# Binder swaps on a YokE-like PH domain

The surface covered here is a patch of strands, loops and helix on the YokE-like PH domain-containing protein from Actinomycetota (the sequence may be one domain of it). A greasy centre built around a tryptophan is ringed by charged residues. The binder is an 86-residue minibinder. Both the structures and the binding outcomes below are computed, not measured, so every effect on binding is a prediction.

Target: MPNAESGPGLTDTFGIGQAVSRLSNGSRNAGKGAFLVLTRTLFDDEVVEVVVQCRYRGADGAMALTNKRLLIVNAREWNPDVTPVALEPGLTVQGWQDERSAALVFERGGAELVVDKISDREVVQDLVGRVRARIEA

Starting binder, the first incumbent: MRRLRNLWFEFVDRDNIEEFFRRATPRVRRRIVRRIERFMERFRGIRYIEARIRVDRRRRRFRVRARGFRRGGELQRRARFRIDWD

A model of the two together, with the target as the first chain:
């Protein structure tokens, strides 16, 4: 019979630590609250492929692209936002940037989500490319 | 549109991205994207697009320049246009 271990073994199954390692120290610090919100929201079998620190609806946030979906969250005190985004035809994403930061606009059916203050520009460009590829597949 | 998945817009002046989002409605932002897509769709070999935006406060419009490149880095197409804030 297999020995079942008690307690949760969740961090390695998400891959979030490795995804966060691509971010600057400042982004890792600013995103800590949002990364915790992500871990409470992910399904047991979800794996984070890319994560990006951002500002979302006025608070420190994160976007996670997983094997299942895009998940945008923030760590607003007392009332975090959690917005799952299905990667289906009809969703668009457009990136906008200056030398300091980037912003993304996601749009579907006239509805729009904006995230901004993204300092890890190469990581977010990777995320956008992957999102677009999944929408087209 | 799917051939243009590398499209990113770069603002020429620092800190214009916040003003752009204050001034540009979603309709205006979509118009900018669609116009570049329309100009570039005619050229099947375009793999990369550099798009630059200048916020023209005096004339209350956005000035957009785009360059489309082939896989080898060869410039294939240029586009320039202006879009009013409203």
């Amino acid at each position: 019979m297999p020995n079942a271990e008690s307690g949760p073994g969740l961090t390695d199954t998400f891959g979030i630590g490795q995804a966060v390692s691509r971010l600057s120290n400042g982004s890792r610090n600013a995103g800590k609250g949002a990364f915790l919100v992500l871990t409470r929201t992910l399904f047991d079998d979800e794996v984070v492929e890319v994560v990006v620190q951002c500002r979302y609806r006025g608070a420190d946030g994160a976007m996670a692209l997983t094997n299942k979906r895009l998940l945008i969250v923030n760590a607003r005190e007392w009332n975090p936002d959690v917005t799952p985004v299905a990667l289906e035809p009809g969703l668009t994403v457009q990136g906008w940037q200056d030398e300091r930061s980037a912003a993304l606009v996601f749009e579907r059916g006239g509805a729009e989500l904006v995230v901004d203050k993204i300092s890890d520009r190469e990581v977010v460009q990777d995320l956008v490319g992957r999102v677009r590829a999944r929408i087209e597949a | 549109m799917r051939r243009l998945r590398n499209l990113w817009f770069e603002f020429v002046d620092r800190d214009n991205i916040e003003e752009f989002f204050r001034r540009a409605t979603p309709r205006v932002r979509r118009r900018i994207v669609r116009r570049i897509e329309r100009f570039m769709e005619r050229f099947r070999g375009i793999r990369y697009i550099e798009a630059r935006i200048r916020v023209d406060r005096r004339r209350r419009r956005f000035r957009v320049r785009a360059r489309g490149f082939r896989r080898g880095g060869e410039l294939q197409r240029r586009a320039r246009f202006r879009i009013d804030w409203d």

On the target, Trp96 sits mid-strand between Gly95 and Gln97, with Ala102, Ala103, Leu104 and Val105 nearby and Val124, Gln125 and Val128 on a helix. Asp98, Glu99, Arg100, Glu107, Glu112 and Lys117 supply the charge. The binder lays its first strand beside Gly95 and Gln97, and its first two helices add side chains around Trp96.

## 1. Ile17Leu

Computationally, the binder carrying Ile17Leu binds comparably to the incumbent, which stays. Position 17 is on the binder's first helix, where Ile17 rests against the target's Trp96, Gln97, Asp98 and Ala102. Leu17 keeps all four contacts and adds a backbone hydrogen bond to Asp98, while the binder's Trp8 loses touch with Trp96 and Ala102. The two side chains are probably interchangeable here because they match in size and greasiness.

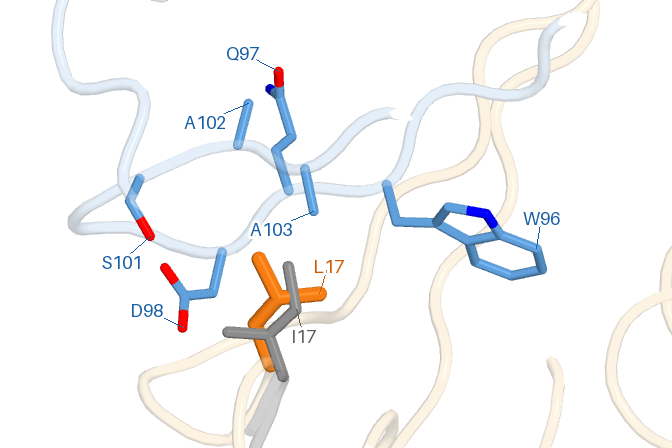
Ile17Leu, with the old side chain in gray, the new one in orange and the target's Trp96, Gln97, Asp98, Ser101, Ala102 and Ala103 in blue. In every panel, a dashed line is a polar contact in that particular model; the description keeps to bonds found in a majority of the models.

## 2. Phe9Tyr

Modelled in complex with the target, the Phe9Tyr candidate is seemingly a weaker binder than the incumbent, which stays. Phe9 is on the binder's first strand, lying against the target's Gln94 and Trp96 and pairing through its backbone with Gly95 and Gln97. Tyr9 keeps every one of these contacts, so they do not explain the drop.

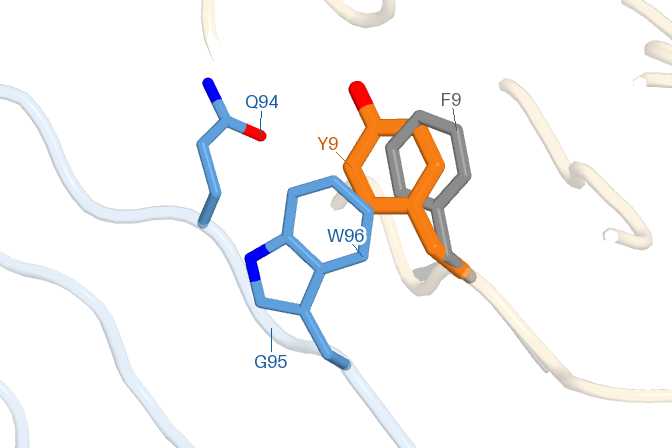
Phe9Tyr beside the target's Gln94, Gly95 and Trp96.

## 3. Ile53Tyr

Ile53Tyr is predicted to make binding weaker, and the incumbent stays. Ile53, on the binder's second strand, touches only the target's Trp96, and Tyr53 still does. Elsewhere, the binder's Arg14 now sits close to the target's Arg100, a pairing of like charges that may carry some of the cost.

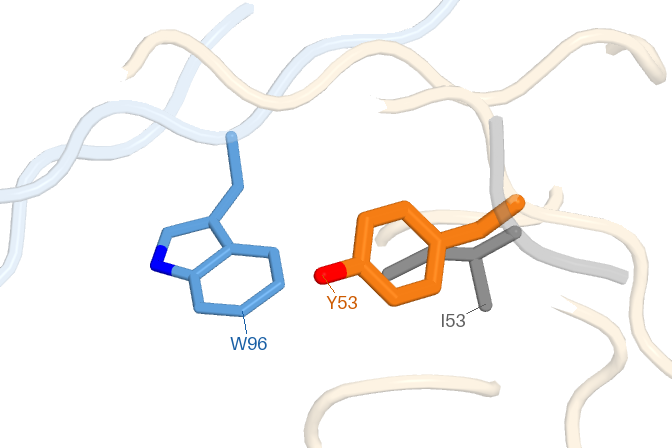
Ile53Tyr beside the target's Trp96.

## 4. Phe21Leu

Computationally, the binder carrying Phe21Leu binds unfavorably compared with the incumbent, which stays. On the first helix, Phe21 fills in against the target's Trp96, Ala103, Val105 and Val114. Leu21 only grazes them, plausibly because it is smaller and lacks the aromatic ring. The binder's Phe9 also loses its backbone pairing with Gly95, and Phe11 its contact with Trp96. A new salt bridge from the binder's Glu18 to the target's Arg55 does not make up for this.

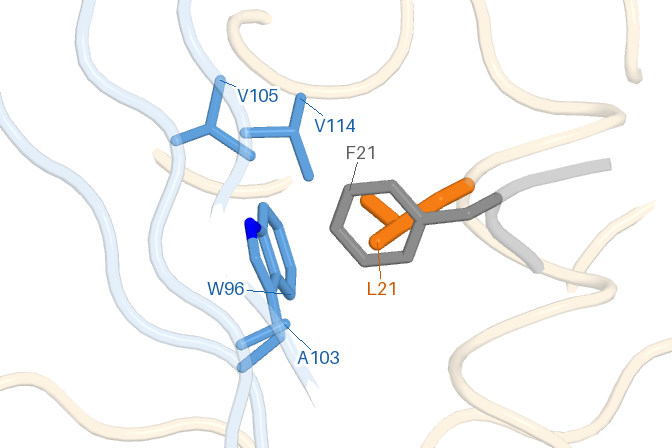
Phe21Leu beside the target's Trp96, Ala103, Val105 and Val114.

## 5. Phe9Trp

Modelled against the target, the Phe9Trp candidate is seemingly a weaker binder, and the incumbent stays. Phe9 touches the target's Gln94 and Trp96 and pairs with Gly95 and Gln97. Trp9 keeps Trp96 and the pairing with Gln97 but gives up Gln94 and the pairing with Gly95. The larger ring system may be too bulky to sit there without disturbing the strand.

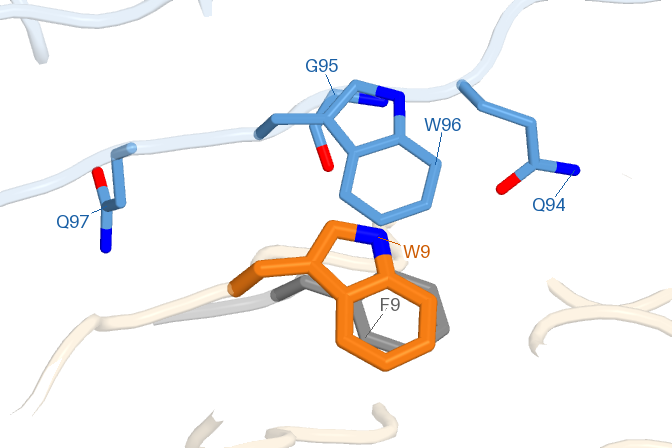
Phe9Trp beside the target's Gln94, Gly95, Trp96 and Gln97.

## 6. Phe20Trp

Phe20Trp is predicted to make binding much weaker, so the incumbent stays. Phe20 is a first-helix residue that lies against the target's Trp96, and Trp20 does too. The change shows up around it: the binder's Trp8 loses Trp96 and Ala102, while Leu7 forms new backbone pairings with Val93 and Gly95. The extra bulk may be pushing neighbouring contacts out of place.

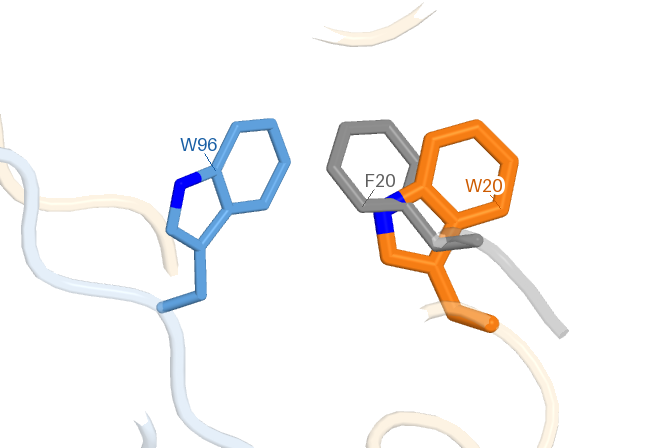
Phe20Trp beside the target's Trp96.

## 7. Arg30Gln

Computationally, the binder carrying Arg30Gln binds unfavorably compared with the incumbent, which stays. Arg30, on the second helix, forms a salt bridge with the target's Glu107. Gln30 has no lasting contact with the target, and the likely reason is that it carries no charge to answer the glutamate. The binder's Val33 also comes away from Trp96.

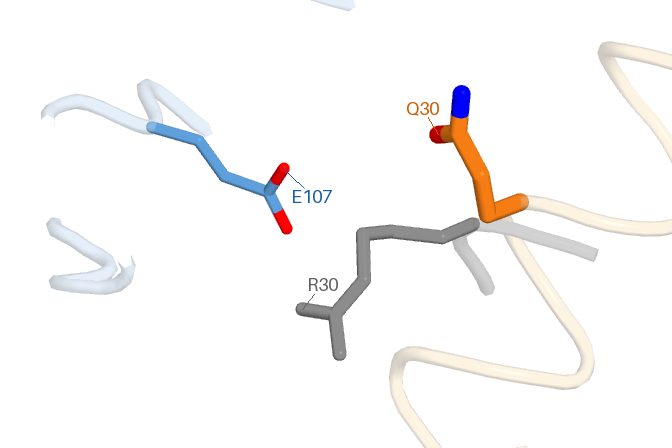
Arg30Gln beside the target's Glu107.

## 8. Phe20Tyr

In its modelled complex, the Phe20Tyr candidate is seemingly a weaker binder than the incumbent, which stays. Tyr20 lies against the target's Trp96 just as Phe20 does. The binder's Trp8 loses Ala102, and Glu18 gains a salt bridge to Arg55. The added hydroxyl may be unwelcome in a greasy spot, though the contacts alone do not settle it.

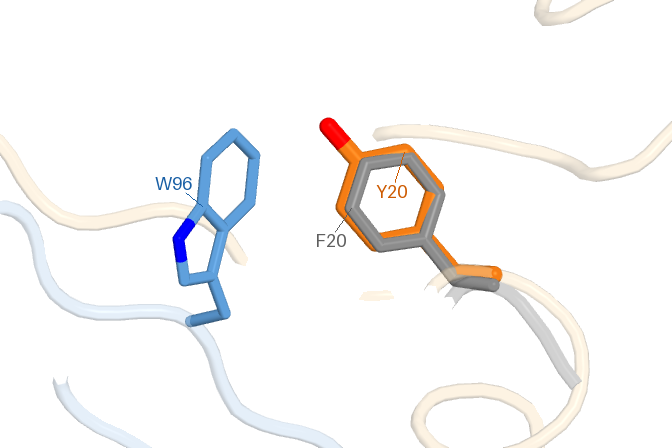
Phe20Tyr beside the target's Trp96.

## 9. Phe20Val

Phe20Val is predicted to make binding weaker, and the incumbent stays. Val20 hardly reaches the target's Trp96, which Phe20 covers, most likely because it is too small. Nearby, the binder's Arg14 loses its salt bridge with Glu99 and Asp15 its backbone hydrogen bond to Asp98, while Ile17 gains contact with Asp98 and Ala103.

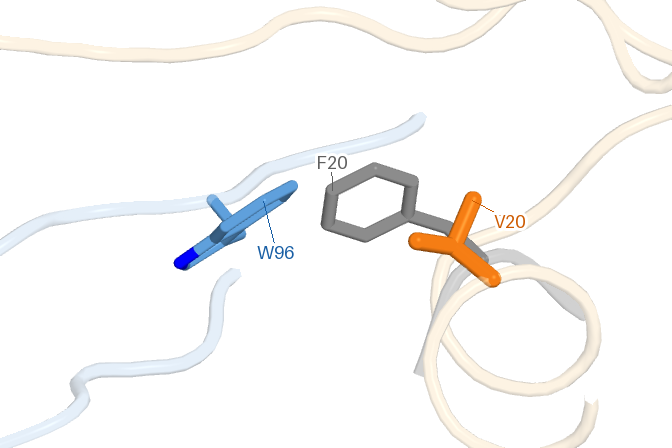
Phe20Val beside the target's Trp96.

## 10. Phe11Pro

Computationally, the binder carrying Phe11Pro binds unfavorably compared with the incumbent, which stays. Phe11, on the first strand, lies against the target's Trp96 and pairs through its backbone with Gln97. Pro11 loses both and merely brushes Gln97 and Asp98. Proline is generally a poor fit for strand pairing, which probably matters here.

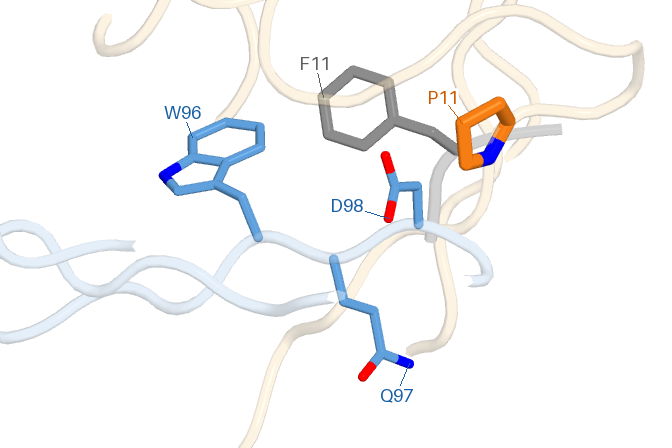
Phe11Pro beside the target's Trp96, Gln97 and Asp98.

## 11. Glu10Leu

Modelled in complex with the target, the Glu10Leu candidate is seemingly a much stronger binder, and it becomes the incumbent. On the first strand, Glu10 hydrogen-bonds to the target's Gln97. Leu10 instead lies against Trp96 and pairs through its backbone with Gly95 and Gln97. Its neighbours rearrange: the binder's Trp8 leaves Gly95, Trp96 and Gln97, while Phe9 moves onto Gly95 and Leu104. A greasy side chain plausibly suits Trp96 better than a charged one.

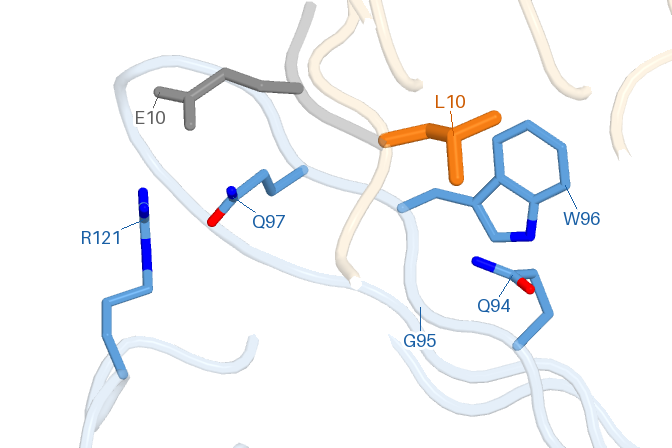
Glu10Leu beside the target's Gln94, Gly95, Trp96, Gln97 and Arg121.

## 12. Arg29Thr

Arg29Thr is predicted to make binding much weaker, and the Leu10 incumbent stays. Arg29, on the second helix, covers part of the target's Trp96 and forms a salt bridge with Glu112. With Thr29 the model finds no trustworthy placement for the binder, so its contacts cannot be read. Threonine is short and uncharged, so it could not replace that salt bridge.

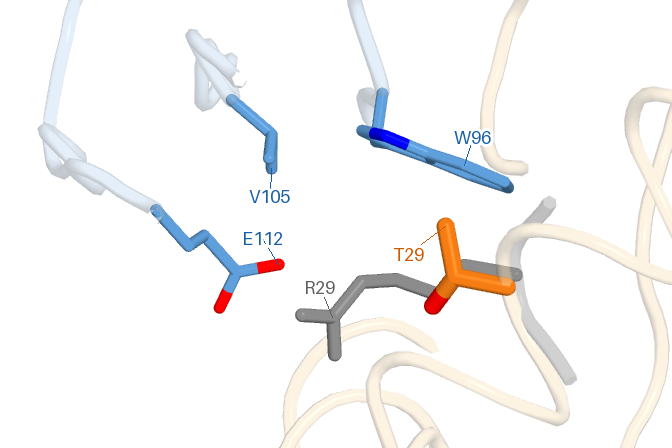
Arg29Thr laid onto the earlier design's pose, with the target's Trp96, Val105 and Glu112.

## 13. Leu10Thr

Computationally, the binder carrying Leu10Thr binds unfavorably compared with the incumbent, which stays. Thr10 gives up Leu10's contact with the target's Trp96 and its backbone pairing with Gly95 and Gln97, and hydrogen-bonds to Gln97 instead. The binder's Trp8 returns to Gly95, Gln97 and Leu104, as Phe9 leaves Gly95 and Leu104. Threonine is probably too small and polar to hold Leu10's place.

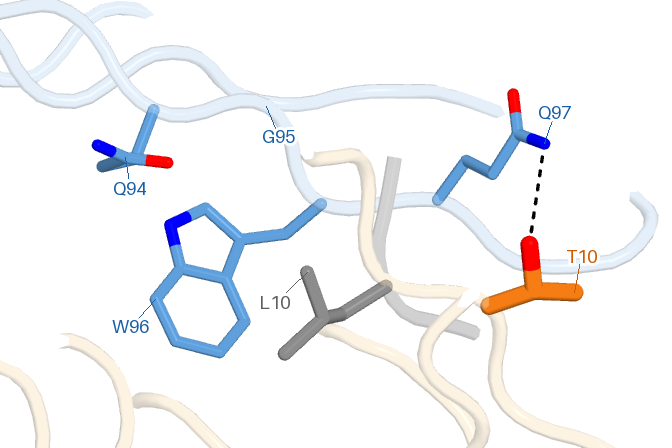
Leu10Thr beside the target's Gln94, Gly95, Trp96 and Gln97.

## 14. Phe9Met

In its modelled complex, the Phe9Met candidate is seemingly no different as a binder, and the incumbent stays. In the Leu10 background, Phe9 reaches the target's Gly95, Gln97, Ala102, Leu104, Val124, Gln125 and Val128. Met9 keeps only Gly95 and Gln97. The contacts alone would suggest a loss, so they do not explain the tie.

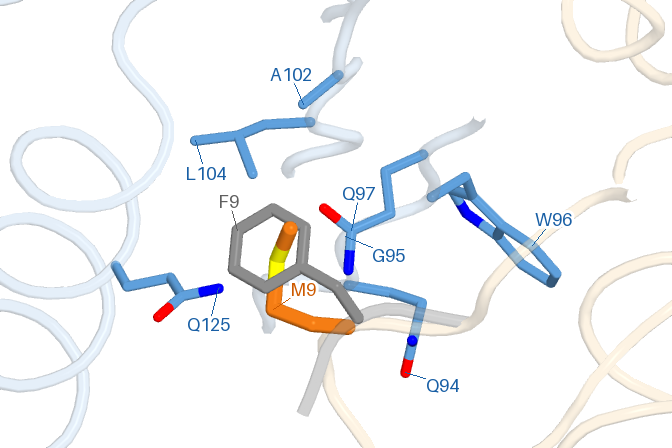
Phe9Met beside the target's Gln94, Gly95, Trp96, Gln97, Ala102, Leu104 and Gln125.

## 15. Leu10Ser

Leu10Ser is predicted to make binding weaker, and the incumbent stays. Ser10 hydrogen-bonds to the target's Gln97 but loses Leu10's hold on Trp96 and the backbone pairing with Gly95 and Gln97. The binder's Phe9 also drops Val124. A small polar side chain likely offers Trp96 too little greasy surface.

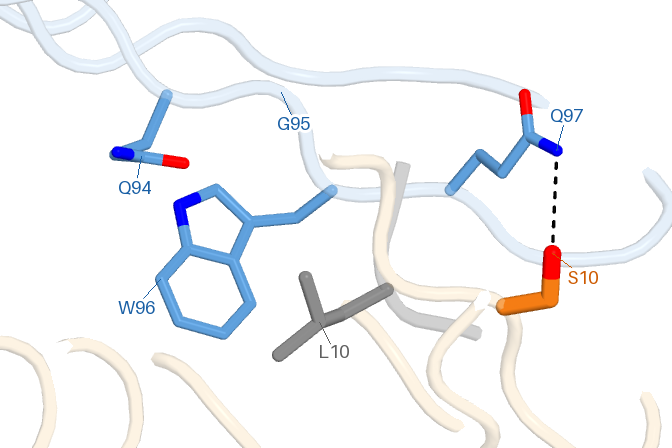
Leu10Ser beside the target's Gln94, Gly95, Trp96 and Gln97.

## 16. Arg29Tyr

Computationally, the binder carrying Arg29Tyr binds far less favorably than the incumbent, which stays. Arg29 touches the target's Trp96 and forms a salt bridge with Glu112. With Tyr29, the model again cannot place the binder reliably. Tyrosine has size but no positive charge, which hints that the charge matters.

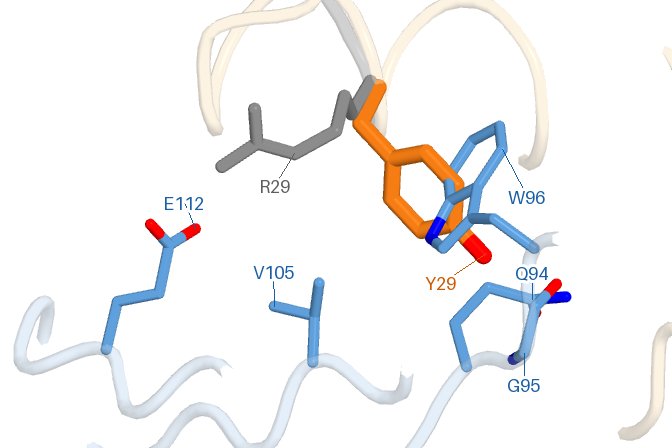
Arg29Tyr laid onto the earlier design's pose, with the target's Gln94, Gly95, Trp96, Val105 and Glu112.

## 17. Ile17Asn

Modelled against the target, the Ile17Asn candidate is seemingly a much weaker binder, and the incumbent stays. Ile17 touches the target's Trp96, Gln97 and Asp98 and makes a backbone hydrogen bond to Asp98. With Asn17, no dependable pose emerges. Asparagine's polarity is a likely problem beside Trp96.

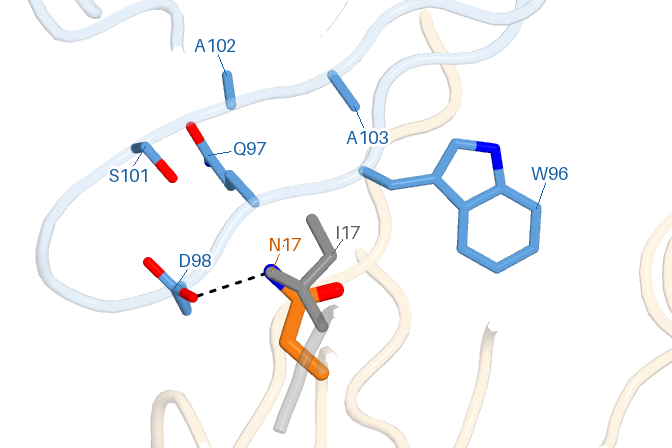
Ile17Asn beside the target's Trp96, Gln97, Asp98, Ser101, Ala102 and Ala103.

## 18. Arg14Gly

Arg14Gly is predicted to make binding stronger, and this candidate becomes the incumbent, carrying both Leu10 and Gly14. Arg14 sits in the loop before the first helix and only skims the target's Glu99. Gly14 has no steady contact at all. Little is lost, then, but the contacts do not show where the gain comes from.

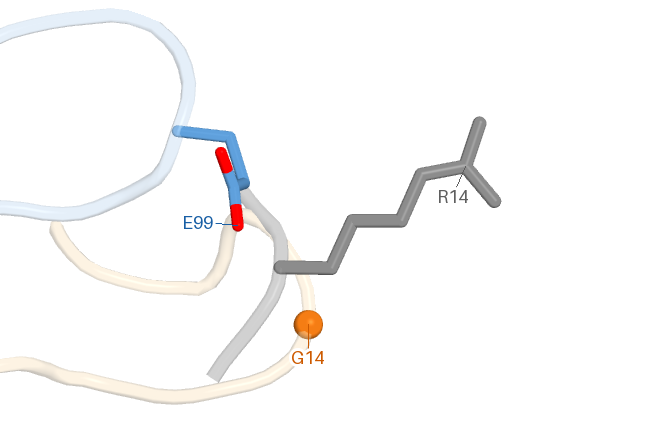
Arg14Gly beside the target's Glu99.

## 19. Leu10Gln

Computationally, the binder carrying Leu10Gln binds far less favorably than the incumbent, which stays. Gln10 swaps Leu10's contact with the target's Trp96 and its backbone pairing for a hydrogen bond to Gln97, and the whole binder shifts. The binder's Trp8 loses its backbone bonds to Gln94 and Gly95. Polarity at this position again looks costly.

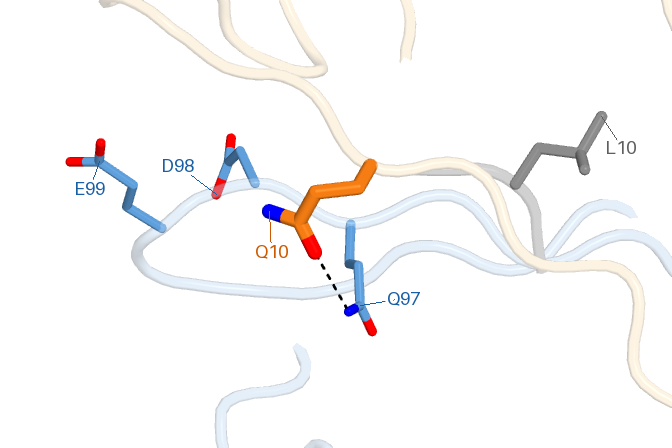
Leu10Gln, with the old binder laid onto the new pose and the target's Gln97, Asp98 and Glu99.

## The overall best

The best design is the incumbent with Glu10Leu and Arg14Gly, predicted to bind much more strongly than the starting binder.

Final binder: MRRLRNLWFLFVDGDNIEEFFRRATPRVRRRIVRRIERFMERFRGIRYIEARIRVDRRRRRFRVRARGFRRGGELQRRARFRIDWD

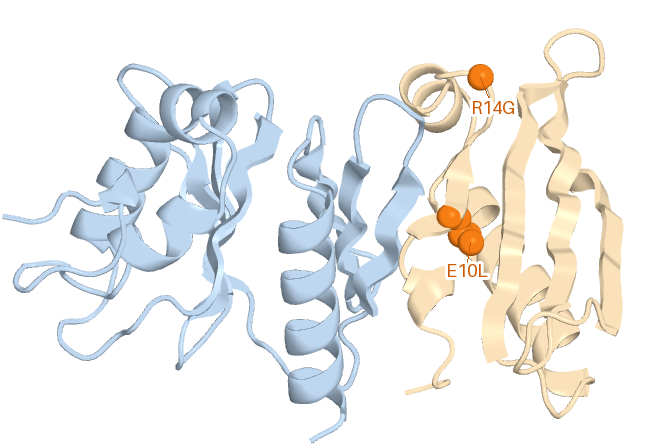
The whole final complex, with the target in pale blue, the binder in pale orange and the side chains that differ from the start as orange spheres.

## What this target wants from a binder

The predictions favor a greasy cover over the target's Trp96, framed by charges that answer its rim. Position 10 is the clearest case: leucine beats glutamate, threonine, serine and glutamine, and a hydrogen bond to Gln97 never compensates. Position 17 accepts isoleucine or leucine but not asparagine. Position 20 favors phenylalanine over something larger, smaller or more polar, and position 21 favors phenylalanine over leucine.

The first strand should stay able to pair with Gly95 and Gln97, which argues against proline at position 11. Position 9 is less certain. Tyrosine and tryptophan do worse than phenylalanine beside Glu10, while methionine matches it beside Leu10, so the neighbour may matter. At position 53 isoleucine is favored over tyrosine, for reasons the contacts leave open.

On the second helix, the predictions favor arginine at 29 and 30, facing Glu112 and Glu107. Neither threonine nor tyrosine replaces the first, nor glutamine the second. Charge is not useful everywhere, however: in the loop, glycine is favored over an arginine that barely meets Glu99. The things to avoid are polar side chains against Trp96, extra bulk at position 20, and the loss of a charge that has a partner.